An aspartate at the end of a β-strand marked this site on an ACT domain-containing protein from Coriobacteriia, with a hydrophobic patch lying between that strand and a neighbouring helix. Every structure here was computed, and every outcome was inferred from those models rather than measured.

Target: MIDQITVFLENKRGRIASLCRTLGDANINMAALSVADTTEYGIVRIICSDTDAAIAALDAGGYRAVKTKVMAIAVPHHPGGAADLLEKLDDLDVDIEYFYCFSTTDDLAVLALKISDPASAAEASWAIEKAGFHVFDQDEIE

Starting 64-residue minibinder: GSSASEYLRENAPAYKELMSAAFANGAKAVTISFRDEDDDDDDRFYQFTASSLAEFEEYLRRLR

The two are predicted to dock like this:
Amino acid sequence: MIDQITVFLENKRGRIASLCRTLGDANINMAALSVADTTEYGIVRIICSDTDAAIAALDAGGYRAVKTKVMAIAVPHHPGGAADLLEKLDDLDVDIEYFYCFSTTDDLAVLALKISDPASAAEASWAIEKAGFHVFDQDEIE
Amino acid sequence: GSSASEYLRENAPAYKELMSAAFANGAKAVTISFRDEDDDDDDRFYQFTASSLAEFEEYLRRLR
């Protein structure tokens, strides 16, 4: 499991770009950004090198930011590469809240994935690692 | 869908600004997820991931 920052935006106009500027001014390097954008509300999901410093900077900038635990899982970087993982998770009867890609190489894609129940997430992480997927630790992204 | 394409085009300037800032901060990927407004099913989301601003601009051109 790794730390993700979750930022809730009630008024999206201009706020997402200035969020990135706030982190840049604090010398926080991002690894990935995901925006879940609807007509009424925005959720920004951030993976970066220093989660505590990033949350402090965002709080000082007037953003509501919290930590969220997510799995980071390497899958083959080709069509259908995530399918084996998603099928395994379905076999484990876990509820996937969301996922997004936060990194790619020629051979691998790294997915950030949120399982709704924390106890289920811990058991699933062990099971998918036993199935041959690489699950990233926080140390590997910091 | 056509509503998803229209939503991206309407918000393209804001997404370009966000992506430019995120990539300047070292981000390797930016994902945008949004809901299709023409769909009654609230569980349907569309996702797009770009690894560069140029990749996003090419995606927009393909949507036409």

The binder's first strand paired with target Leu33 through Asp37, while its first helix covered target Ile16, Ala17 and Cys20. This design was the first template, meaning the best so far, on which substitutions were made.

## Design 1

Ala27 to Val and Lys28 to Phe altered a loop backbone-bonded to target Met30 and Ala31; Thr31 to Leu replaced a strand-pairing residue that touched target Ser34 and Tyr100 and hydrogen-bonded to Cys101. The design ranked lower. Its placement was uncertain, though losing the threonine's polarity may have contributed.

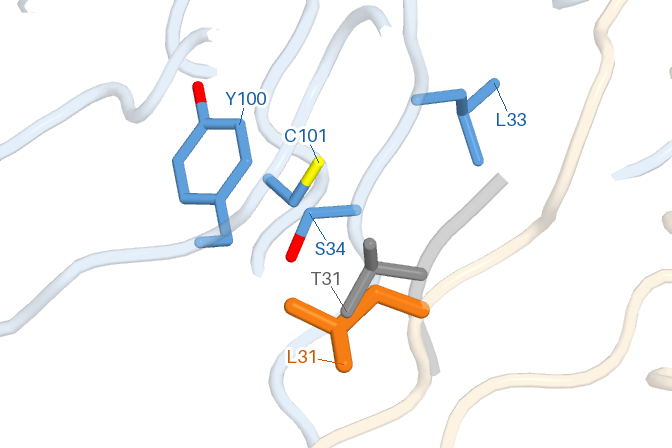
Thr31 to Leu, with the old side chain gray, the new one orange, and target Ser34, Tyr100 and Cys101 blue. These views use one predicted model apiece and draw its polar contacts as dashes; the description keeps to bonds found in a majority of the models.

## Design 2

Tyr7 to Phe changed a helix residue that lay against target Asp37 and hydrogen-bonded to it. Predicted binding was essentially unchanged. The ring only grazed the aspartate, but binder Ile32 gained contact with target Val35, perhaps compensating.

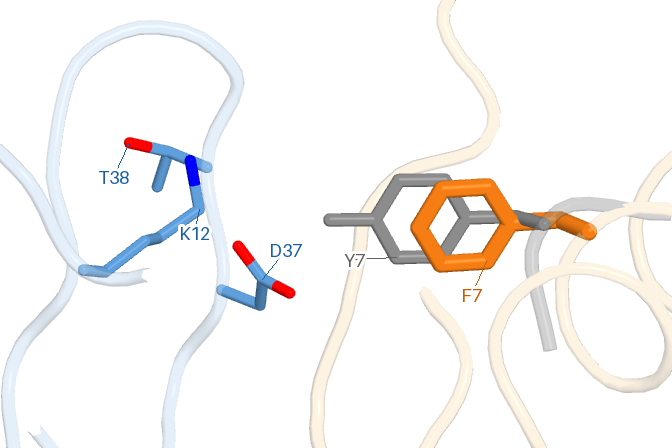
Tyr7 to Phe beside target Lys12, Asp37 and Thr38.

## Design 3

Glu37 to Leu removed a loop charge that brushed target Thr39. It scored about level with the template. Leucine settled against the threonine without evident benefit.

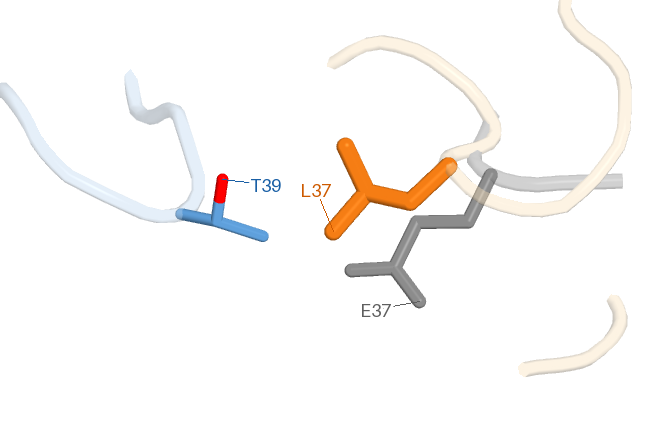
Glu37 to Leu beside target Thr39.

## Design 4

Ala22 to Arg and Asn25 to Thr changed the helix where alanine skimmed target Cys20, Met30 and Leu33 and asparagine bonded to Met30's backbone; Val30 to Phe enlarged a strand contact with target Leu33. Predicted affinity decreased sharply. No reliable complex emerged, possibly because the larger side chains crowded the patch.

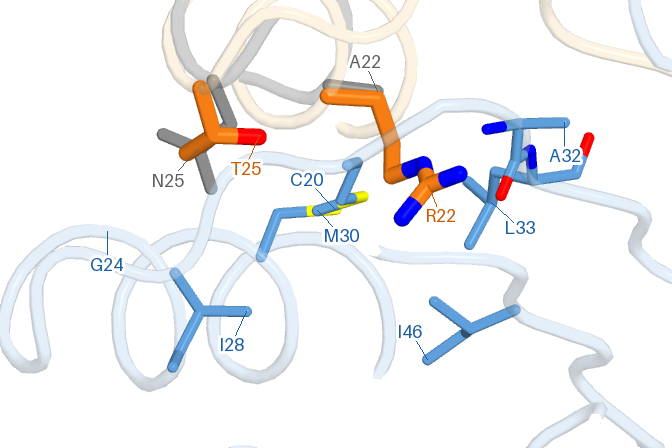
Asn25 to Thr and Ala22 to Arg, overlaid on the template's pose, near target Cys20, Met30 and Leu33.

## Design 5

Phe34 to Val shrank a strand residue at the fringe of target Asp37. The ranking hardly moved. Valine remained equally peripheral, suggesting that the ring contributed little to the interface.

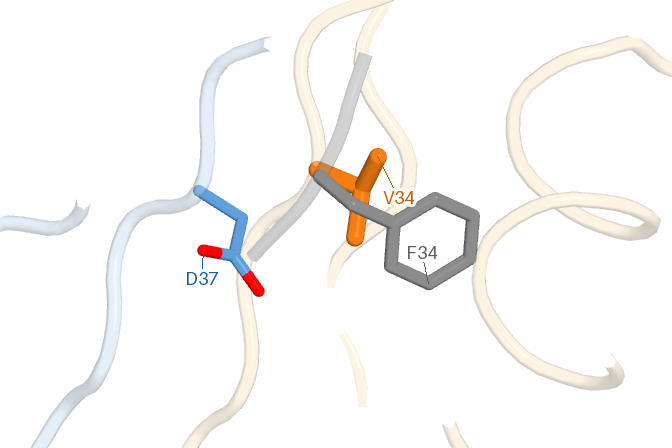
Phe34 to Val near target Asp37.

## Design 6

Glu17 to Lys, Ala29 to Gly and Gln47 to Asp changed helix, loop and second-strand residues that respectively met target Ala17 and the backbones of Leu33 and Phe99. Predicted binding was reduced. With no dependable model, the reversed charge and a looser loop were only possible explanations.

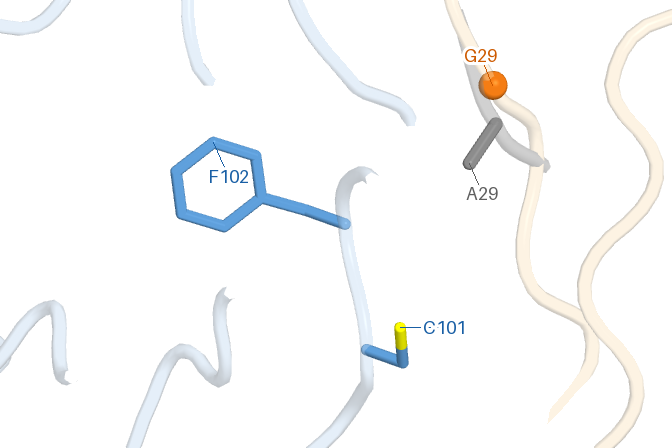
Ala29 to Gly near target Cys101 and Phe102.

## Design 7

Ala27 to Val came alone, at the loop position backbone-bonded to target Met30. Predicted affinity stayed about the same. Valine leaned on target Met30 and Leu33, but binder residues 25, 28 and 29 lost backbone hydrogen bonds, apparently an even trade.

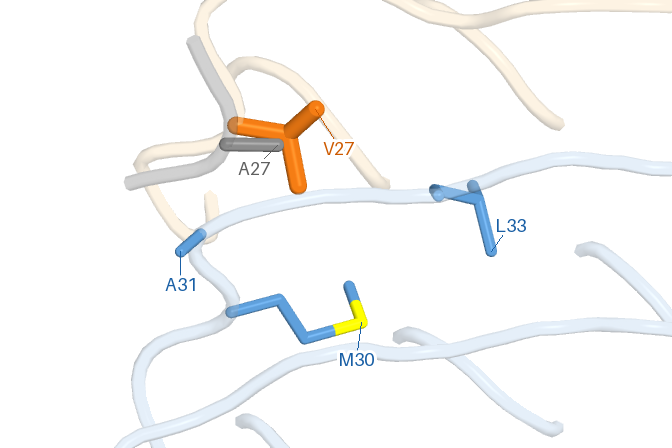
Ala27 to Val with target Met30, Ala31 and Leu33.

## Design 8

Ala22 to Val and Glu37 to Ile changed marginal contacts with the hydrophobic patch and target Thr39, while Val30 to Pro replaced a partner of target Leu33. The design scored below the template and could not be placed reliably. Proline, lacking an amide hydrogen, may have disrupted the strand.

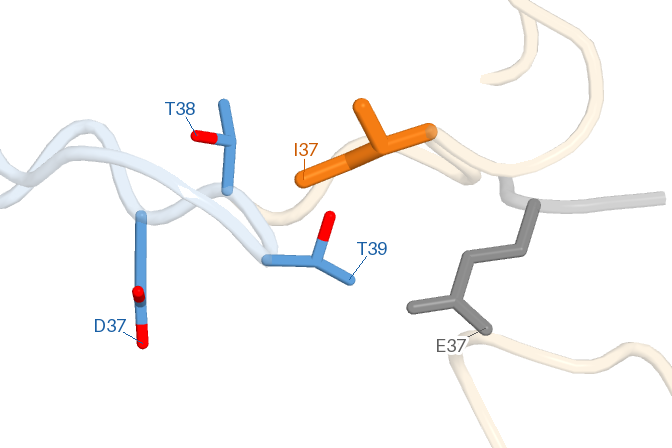
Glu37 to Ile, overlaid on the template's pose, near target Asp37, Thr38 and Thr39.

## Design 9

Glu17 to Ser, Lys28 to Met and Thr31 to Val altered contacts with target Ala17, Ala31, and the region around Ser34 and Cys101. This combination was predicted to bind worse. Its geometry was unresolved, but valine lacks threonine's hydroxyl, again hinting that position 31 preferred a polar group.

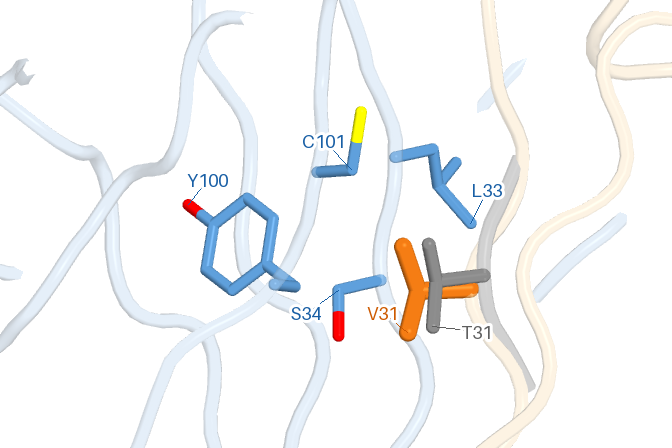
Thr31 to Val among target Ser34, Tyr100 and Cys101.

## Design 10

Ala21 to Trp, Val30 to Tyr and Phe34 to His replaced residues touching target Cys20, Leu33 and, faintly, Asp37. Predicted affinity decreased. No convincing arrangement appeared; the large rings at 21 and 30 may not have fitted.

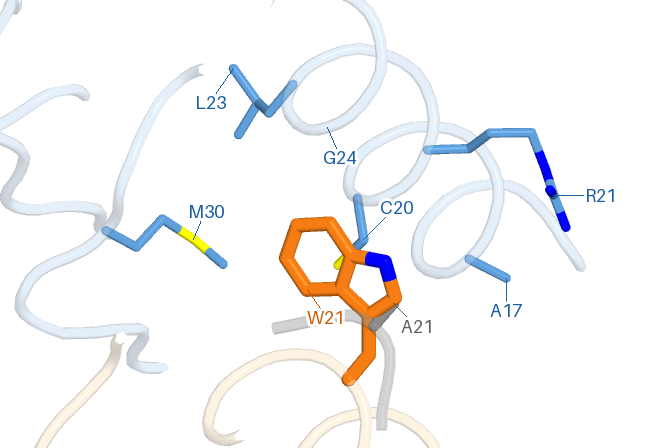
Ala21 to Trp near target Ala17, Cys20 and Arg21.

## Design 11

Tyr7 to Asn, Leu18 to Ile and Ala27 to Lys changed the partners of target Asp37, of Ile16 and Leu33, and of Met30. The variant ranked lower. Its contacts were too uncertain to explain why.

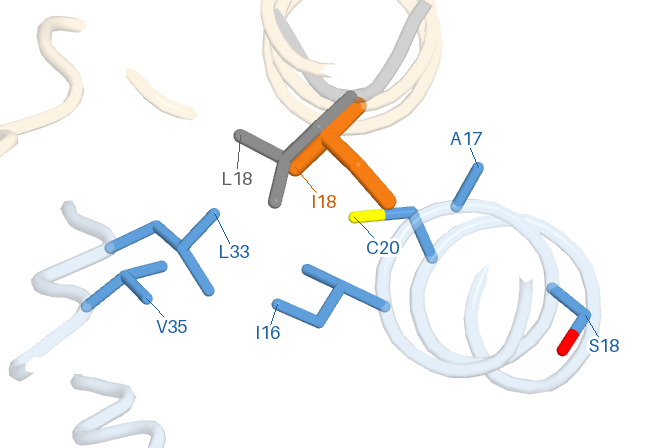
Leu18 to Ile, overlaid on the template's pose, near target Ile16, Leu33 and Val35.

## Design 12

Asn11 to Lys and Ala14 to Asp in the helix, with Phe45 to Trp in a loop, changed residues lacking consistent target contacts. Predicted binding improved, and this became the template. Tryptophan reached target Ala36 and Thr38, lysine grazed target Asp37, and aspartate found no regular partner; binder Leu18 lost target Leu33. The larger ring plausibly helped, though it was not tested alone.

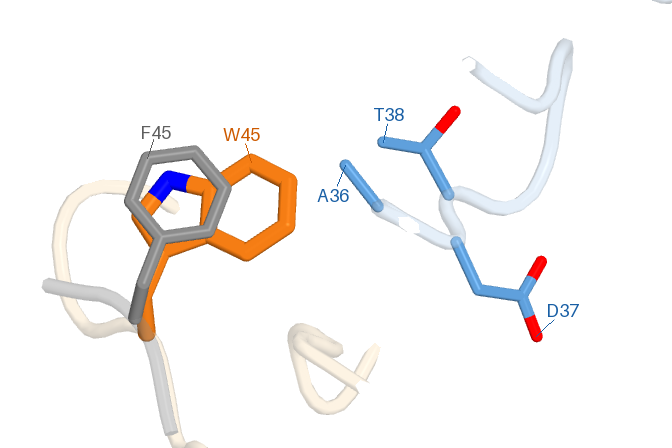
Phe45 to Trp beside target Ala36, Asp37 and Thr38.

## Design 13

Leu18 to Met and Ala21 to Ile changed helix contacts with target Ile16, Ala17 and Cys20. Ala27 to Val and Glu37 to Met changed loop residues skimming target Met30 and resting on Thr39, respectively. The design scored above the template and replaced it.

Met18 additionally reached target Ala17 and Leu33, Ile21 reached target Arg21, and Val27 engaged target Met30 and Leu33, while Met37 loosened its contact. Binder Glu17 gained a salt bridge to target Arg21. Fuller coverage of the hydrophobic patch probably helped, with no substitution separable from the rest.

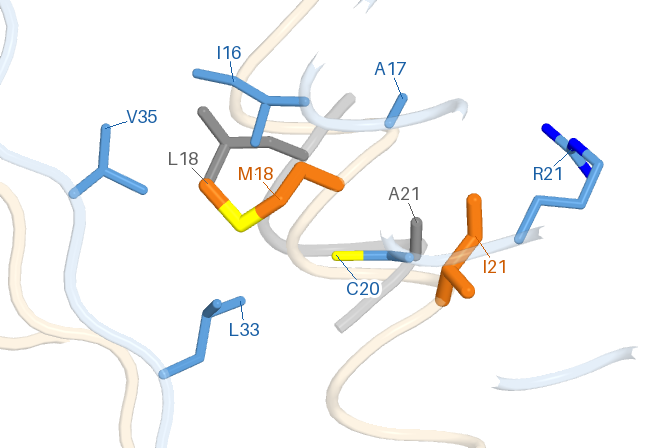
Leu18 to Met and Ala21 to Ile with target Ile16, Cys20, Arg21 and Leu33.

## Design 14

Glu17 to Asn replaced that salt-bridging residue, Val27 to Ile and Val30 to Leu enlarged side chains on target Met30 and Leu33, and Phe34 to Tyr altered a faint contact with target Asp37. Predicted binding was reduced. Asn17 lost the bridge, Ile27 lost its backbone bond and traded target Leu33 for Ala32, and the other two kept their contacts. Lost polar interactions may have outweighed new loop contacts at target Thr39 and Glu40.

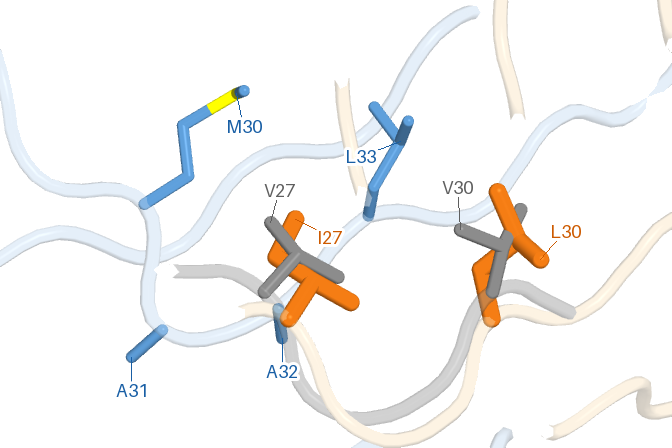
Val27 to Ile and Val30 to Leu beside target Met30, Ala32 and Leu33.

## Design 15

Tyr7 to Phe returned, with the tyrosine now touching target Thr39 as well as hydrogen-bonding to Asp37. It ranked higher and was carried forward. The ring lay across target Asp37, Thr38 and Thr39, and binder Met37 gained a backbone hydrogen bond to the last. The intervening substitutions presumably let a previously neutral change pay off through closer packing.

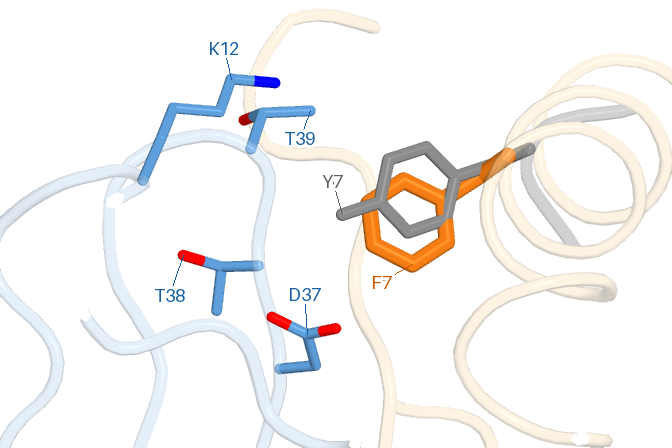
Tyr7 to Phe with target Asp37, Thr38 and Thr39.

## Design 16

Ile21 to Leu reshaped a contact with target Cys20 and Arg21, while Lys28 to Asp, Ala29 to Gly and Ile32 to Lys changed residues only brushing target Phe102, Leu33 and Val35. The design scored far below the template, without a trustworthy complex. Added loop flexibility and a charge in the strand may have destabilized the binder's pairing edge.

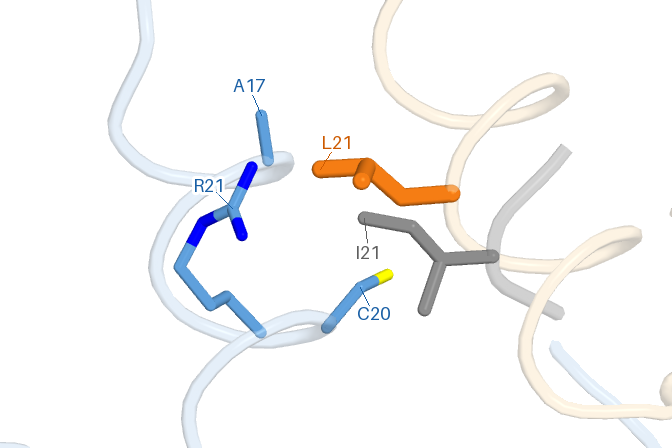
Ile21 to Leu near target Ala17, Cys20 and Arg21.

## Design 17

Phe7 to Asn removed the ring over target Asp37 through Thr39. Asn25 to Trp and Arg35 to Ser changed backbone partners of target Met30 and Asp37, and Ala29 to Gly trimmed a residue near target Leu33. It was predicted to bind much worse. Its position was undetermined, although lost aromatic packing was a plausible contributor.

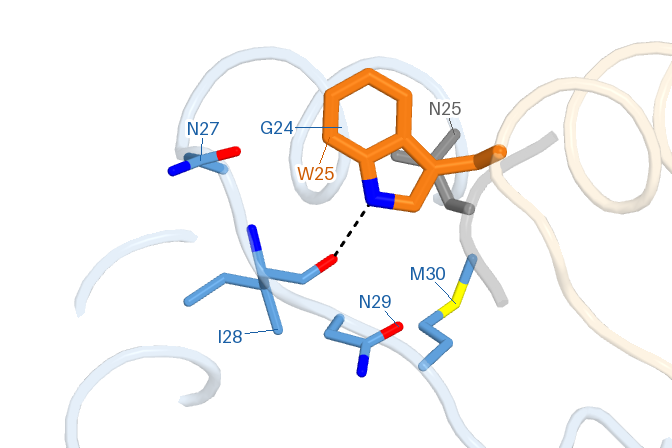
Asn25 to Trp near target Gly24, Ile28 and Met30.

## Design 18

Asn25 to Ser changed the backbone partner of target Met30, while Thr31 to Gln and Ser33 to Glu lengthened strand-pairing residues touching target Tyr100 and Ala36. Predicted affinity increased, and all three were kept.

Glu33 retained its pairing and formed a salt bridge with target Arg45, and Ser25 hydrogen-bonded to the backbone of target Met30. Gln31 kept target Val35 and Tyr100 but lost its other hydrogen bonds, including that to Cys101. The new charge pair may have outweighed those losses, though it was not isolated.

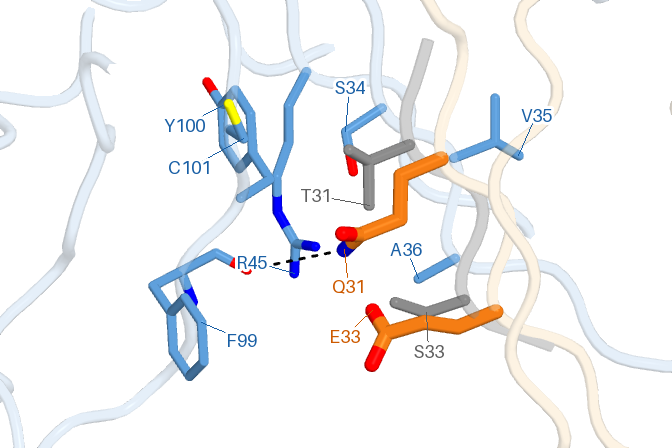
Thr31 to Gln and Ser33 to Glu with target Val35, Arg45 and Tyr100.

## What the predictions favored

Design 18 was the best overall, ranking far above the start.

Final sequence: GSSASEFLREKAPDYKEMMSIAFASGVKAVQIEFRDMDDDDDDRWYQFTASSLAEFEEYLRRLR

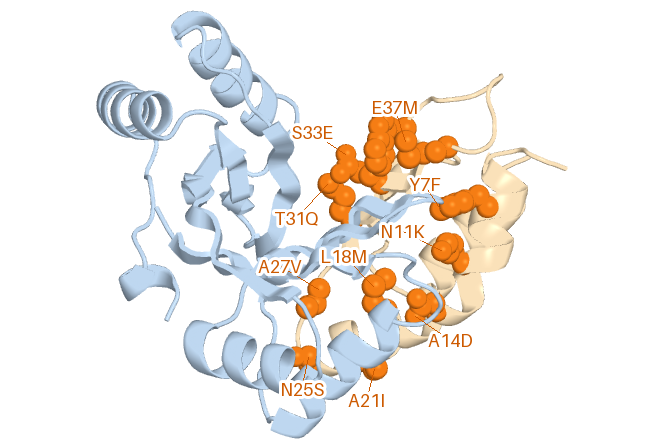
The final complex, with the target pale blue, the binder pale orange and side chains differing from the start as orange spheres.

The predictions favored a binder strand paired through positions 31, 33 and 35 with target Val35 and Asp37, carrying a polar side chain at 31 and an acid at 33 facing target Arg45. Medium-sized hydrophobic residues at binder positions 18, 21, 27 and 30 covered target Ile16, Cys20, Met30 and Leu33, flanked by binder Glu17 against target Arg21 and binder Asp14 bonding to the target helix's backbone. Aromatics at 7 and 45 covered the surface around target Thr38. Of the retained substitutions, only Tyr7 to Phe showed a benefit in isolation, and only in the later template.

Combinations with rings or proline at binder position 30, glycine at 29, aliphatic residues at 31, asparagine at 7, or no acid at 17 all ranked lower, making these choices to avoid provisionally, since none was tested alone.